# Side-chain choices in a minibinder against an SCP2 domain

The starting design is a 65-residue helical minibinder that the modelling cannot place reliably on its target, an SCP2 domain-containing protein from Pseudomonadota.

Target sequence: MTPPDRFARLPRLLAADADLMRRGHWLTVECRIDIGAEPFFLSISAGAIANLDRGLRLMRSTAFTFRAAEEAWARYWEPIPKPGWHDLFALTKRGAASMEGDLRPLLQNLQYFKDLLALPRLAQGA

Starting binder sequence: LENSPEGKEALRILKLFKRIYESSEDGKAFLAQIVRNIRHVLKETFDFSEERIDEYVEYFLKEIN

All structures and binding outcomes here are computational estimates, and none has been measured. Each variant makes one substitution in the running best, which is initially the starting design.

## The binder's first and second helices

What does F17V do in helix 1, where the binder's phenylalanine has no assignable target partner?

The variant ranks worse than the start and also lacks a reliable placement. Valine offers less hydrophobic surface than phenylalanine, which may matter, but no contacts confirm this.

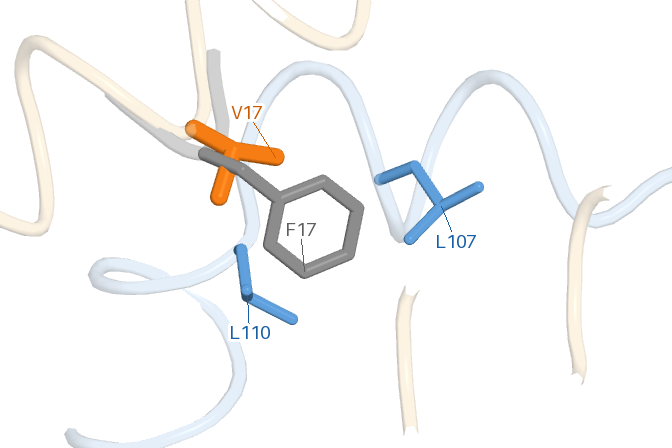
F17V near target L107 and L110, with the old binder overlaid on the new pose, the old side chain gray, the new one orange and target residues blue. Only one of the repeated predictions is pictured each time, with dashes for its possible hydrogen bonds; some don't hold up in repeat predictions, and the text doesn't count them.

How does E44Y fare in helix 2, replacing a glutamate of unknown contacts with an aromatic ring?

Predicted binding is reduced. The binder's position remains uncertain, so the structure offers no explanation.

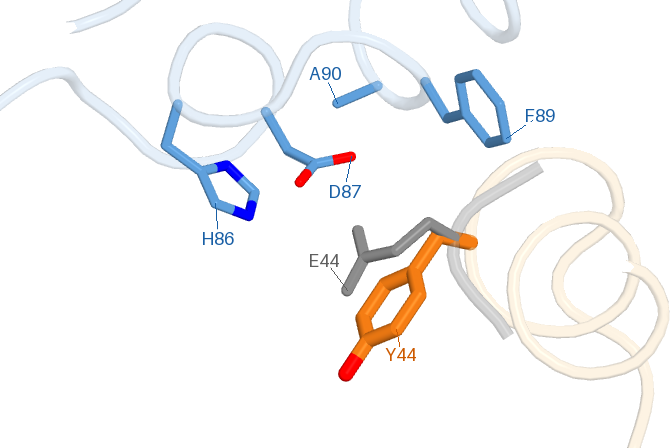
E44Y beside target H86, D87, F89 and A90.

What follows from H40E, which swaps a helix 2 histidine with no defined partners for an acid?

It underperforms the start in silico. The lost ring or the added negative charge could be responsible, but there is no dependable pose to distinguish them.

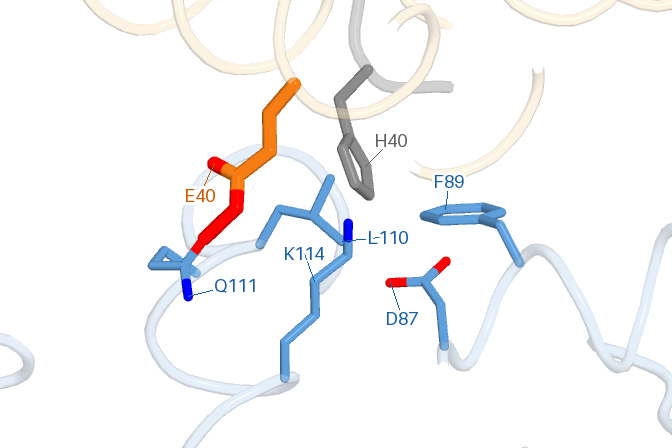
H40E among target D87, F89, L110, Q111 and K114.

How does F17N compare, putting a small polar amide in place of the unplaced phenylalanine?

This substitution is predicted to impair binding, and the pose stays unresolved. Together with valine, it suggests that binder position 17 prefers a large hydrophobic side chain.

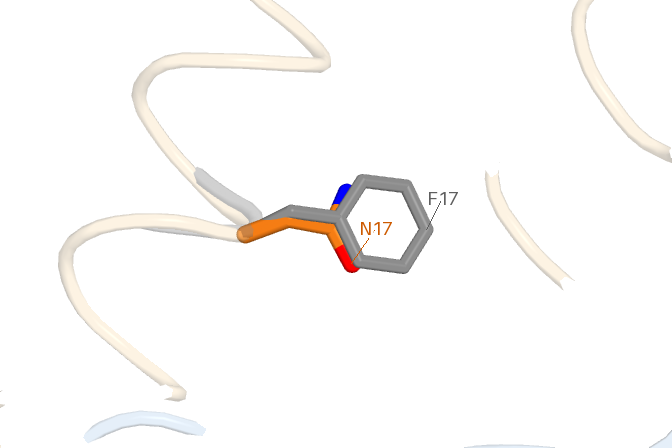
F17N with the old binder overlaid on the new pose and no target residue close enough to draw.

What happens when E44G removes the glutamate side chain, whose partners are undefined?

The variant ranks worse, again without a trustworthy placement. Glycine tends to destabilize helices, though the similar result with tyrosine suggests that the glutamate itself contributes something.

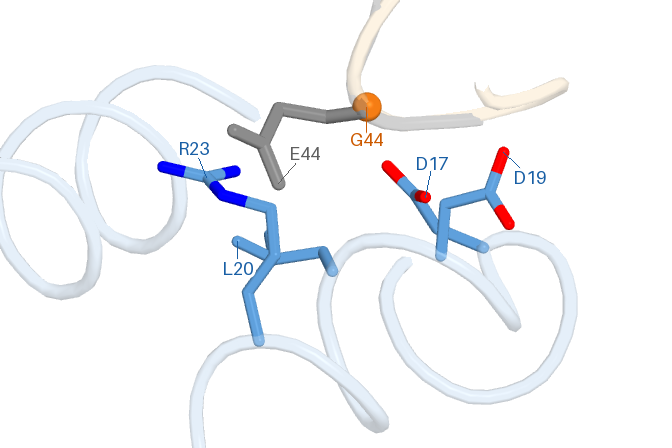
E44G with the old binder overlaid on the new pose, near target D17, D19, L20 and R23.

What is the effect of N37I, which trades a helix 2 asparagine of uncertain contacts for a hydrophobic residue?

Predicted binding is reduced, so the start remains the running best. Isoleucine cannot make the amide's hydrogen bonds, a possible cause that the unsettled pose cannot confirm.

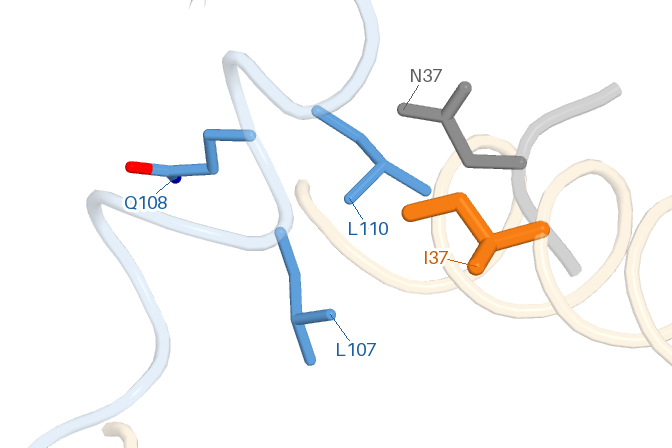
N37I beside target L107, Q108 and L110.

## Positions 16 and 20 on helix 1

What does L16I do, moving the branch point of a binder leucine that has no established contacts?

It ranks better and becomes the running best. The binder now has a defined pose, with I16 against target L103, R104 and L107. Branching nearer the backbone may suit this patch, where two leucines and the hydrocarbon stem of an arginine can offer a nonpolar surface.

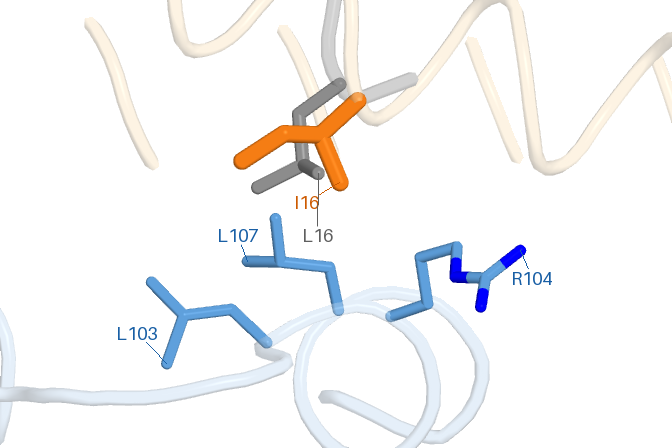
L16I beside target L103, R104 and L107.

Binder I20 rests against target R104, L107 and Q108, so how does the reverse swap, I20L, fare there?

Predicted binding is greatly reduced, and the defined pose is lost. Since leucine matches isoleucine in size and is similarly hydrophobic, this site probably selects for shape.

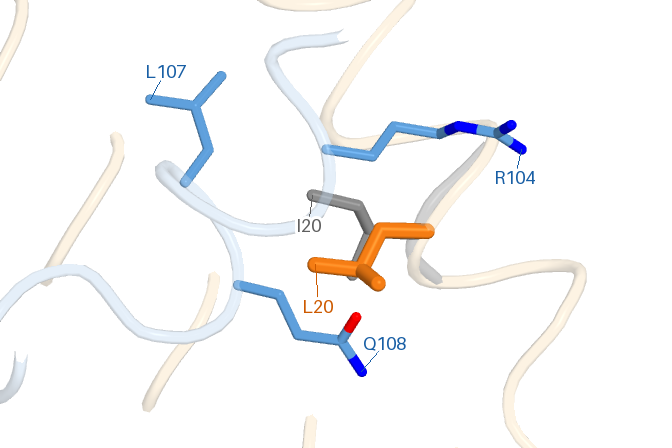
I20L overlaid on the earlier design's pose, with target R104, L107 and Q108.

What comes of I16M, which puts a longer, flexible chain where isoleucine meets target L103, R104 and L107?

It underperforms the running best in silico, and I16 stays. Methionine retains only target L107, while binder D47 loses its contact with target K93. Isoleucine's compact shape seems to fit here better than either methionine or leucine.

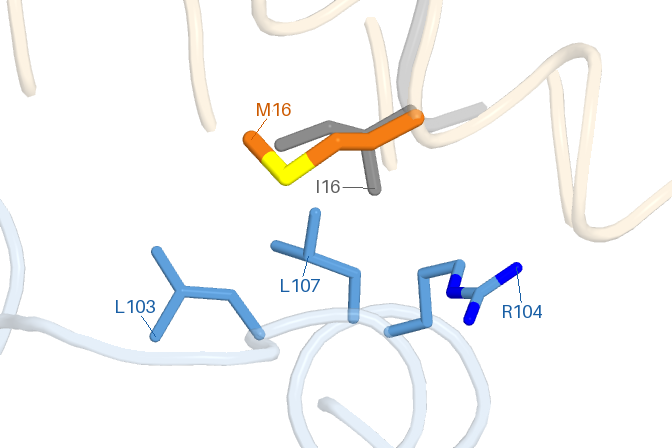
I16M next to target L103, R104 and L107.

## Helix 2 and the surface around target F89

Binder H40 hydrogen-bonds to target D87 and K114 and lies against target F89, L110 and K114. How does H40W compare?

The variant ranks far worse and can no longer be placed reliably. Histidine can donate and accept hydrogen bonds at once, whereas tryptophan's ring nitrogen only donates. The larger ring may also crowd the site.

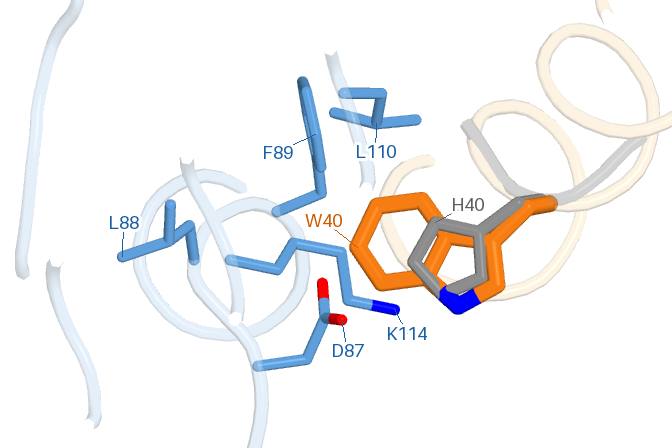
H40W overlaid on the earlier design's pose, with target D87, L88, F89, L110 and K114.

What happens when V41L adds one carbon to the binder valine that touches target F89?

Predicted binding is sharply reduced, and the pose becomes uncertain. The space beside the target's aromatic ring may be too tight for leucine's extra reach.

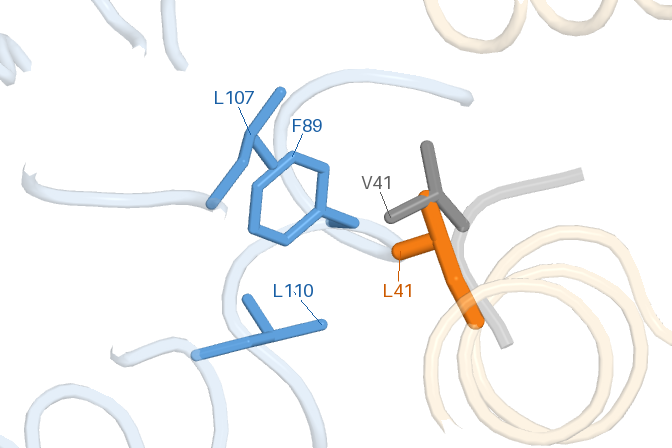
V41L near target F89, L107 and L110.

In the running best, binder E44 hydrogen-bonds to target H86 and touches target F89 and D87, the latter also negatively charged. What does E44Y do in this setting?

It is predicted to impair binding severely, leaving no dependable pose. Any relief of charge repulsion is apparently outweighed, perhaps by the loss of glutamate's hydrogen bond or by the bulk of the ring.

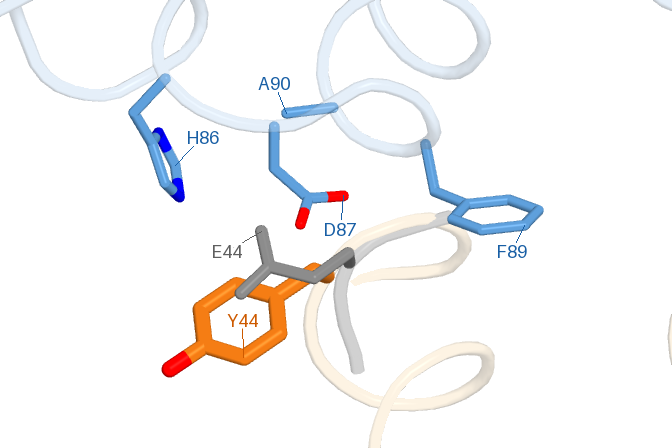
E44Y overlaid on the earlier design's pose, with target H86, D87, F89 and A90.

How does H40N fare, replacing the histidine that bridges target D87 and K114 with a smaller amide?

It too ranks far worse, with its placement unresolved. Asparagine can both donate and accept hydrogen bonds, so that ability alone seems insufficient. The glutamate, tryptophan and asparagine variants together suggest a need for histidine's particular reach and geometry.

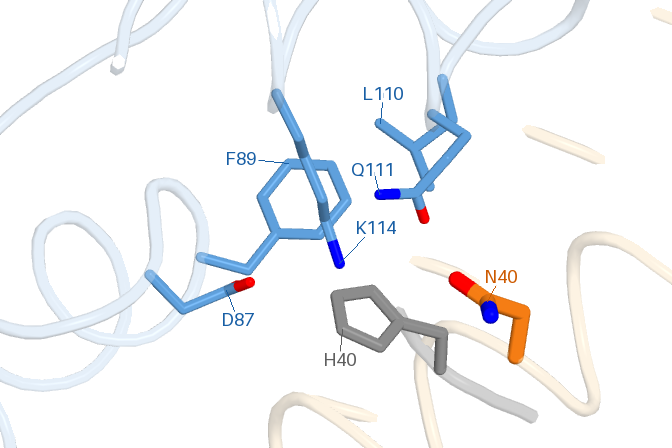
H40N among target D87, F89, L110, Q111 and K114.

## The loop after helix 1

Binder S24 makes no consistent contact with the target, so what follows from S24M?

Predicted binding is greatly improved, and M24 joins I16 in the running best. Methionine reaches target Q108, probably extending the surface that binder I20 already covers. Binder D47 loses its contact with target K93, which suggests that this contact is dispensable.

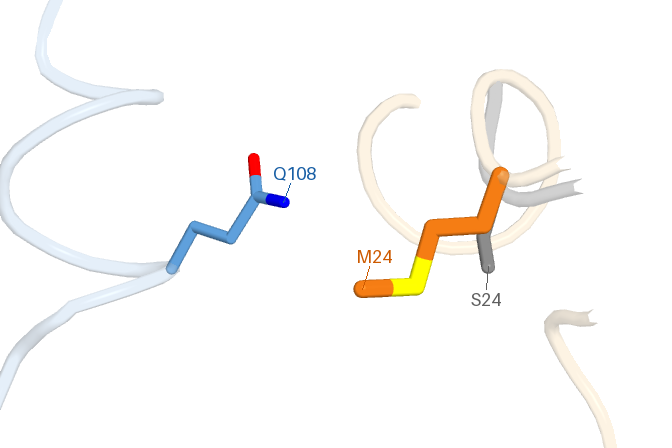
S24M beside target Q108.

## Positions 44 and 45 on helix 2

What does T45L do, where the binder's threonine only grazes target F89, T92 and K93?

The variant outperforms the running best by a wide margin in silico, and L45 is carried forward. Leucine settles against those same target residues. Its longer nonpolar chain likely fills space that threonine leaves open, and its greater preference for helices may help.

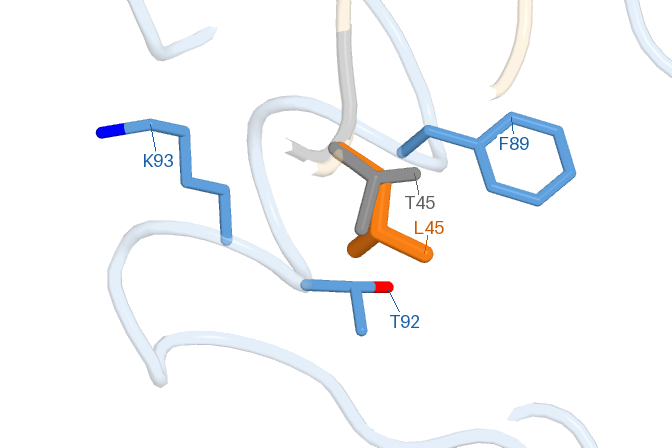
T45L with target F89, T92 and K93.

Next door, binder E44 still hydrogen-bonds to target H86 and lies against target H86, D87 and F89. How does E44L compare?

It ranks worse, so E44 is kept. Leucine touches target D87, F89 and A90 but gives up the hydrogen bond. Binder H40 also parts from target L110, and binder L45 from target F89. With tyrosine, glycine and leucine all falling short, the bond to target H86 seems worth the nearby like charge.

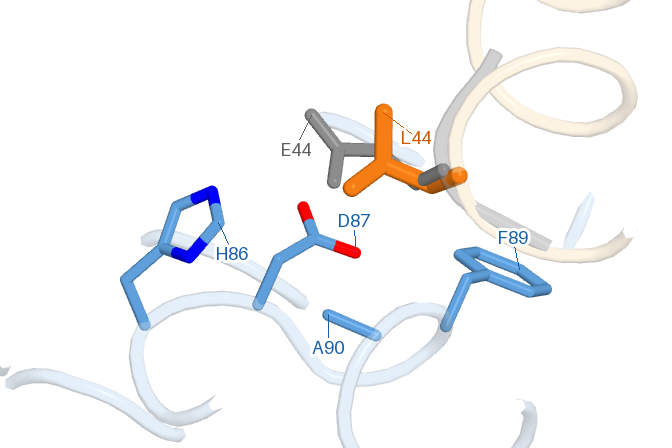
E44L beside target H86, D87, F89 and A90.

## Helix 1 beside target Q108

What is the effect of I20Y, placing an aromatic ring where the binder's isoleucine meets target R104, L107 and Q108?

Predicted binding is greatly reduced, and no reliable pose remains. As with leucine, the likely cause is a poor fit to a site that suits isoleucine's shape.

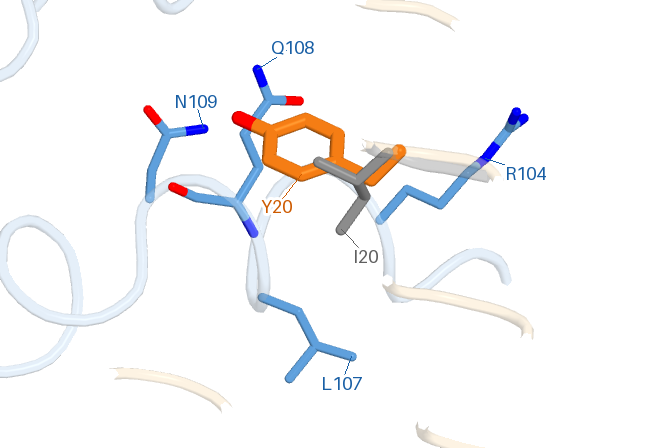
I20Y overlaid on the earlier design's pose, with target R104, L107, Q108 and N109.

## The whole interface

The best design overall is L16I+S24M+T45L, which ranks far better than the start and has a confidently predicted interface.

Its sequence: LENSPEGKEALRILKIFKRIYESMEDGKAFLAQIVRNIRHVLKELFDFSEERIDEYVEYFLKEIN

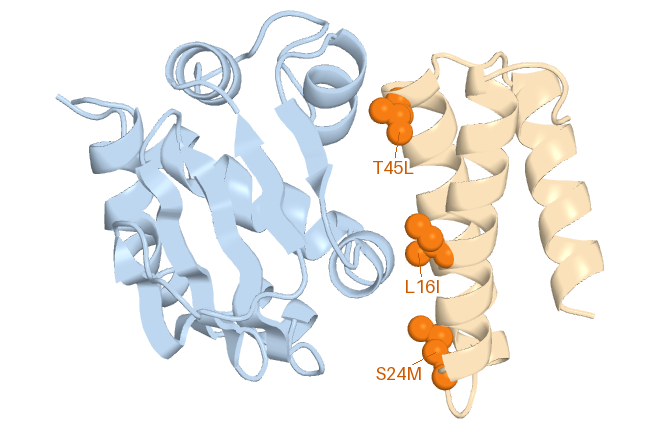
The final complex, with the target pale blue, the binder pale orange and the side chains of L16I+S24M+T45L as orange spheres.

The predictions favor closely fitted hydrophobic side chains along the target helix bearing R104, L107 and Q108. On the binder, that means isoleucine at 16 and 20, phenylalanine at 17 against target L107, and methionine at 24 reaching target Q108. Around target F89, they favor a small valine at binder position 41 and a longer leucine at 45, which also covers target T92 and K93.

They also favor keeping the polar contacts of binder helix 2: N37 hydrogen-bonds to the backbone of target L107, H40 to target D87 and K114, and E44 to target H86. The substitutions to avoid, by these predictions, are those that replace these polar residues, shrink binder F17, reshape binder I16 or I20, or enlarge binder V41. Added hydrophobic reach is predicted to help where a short polar side chain makes little contact, as at binder positions 24 and 45.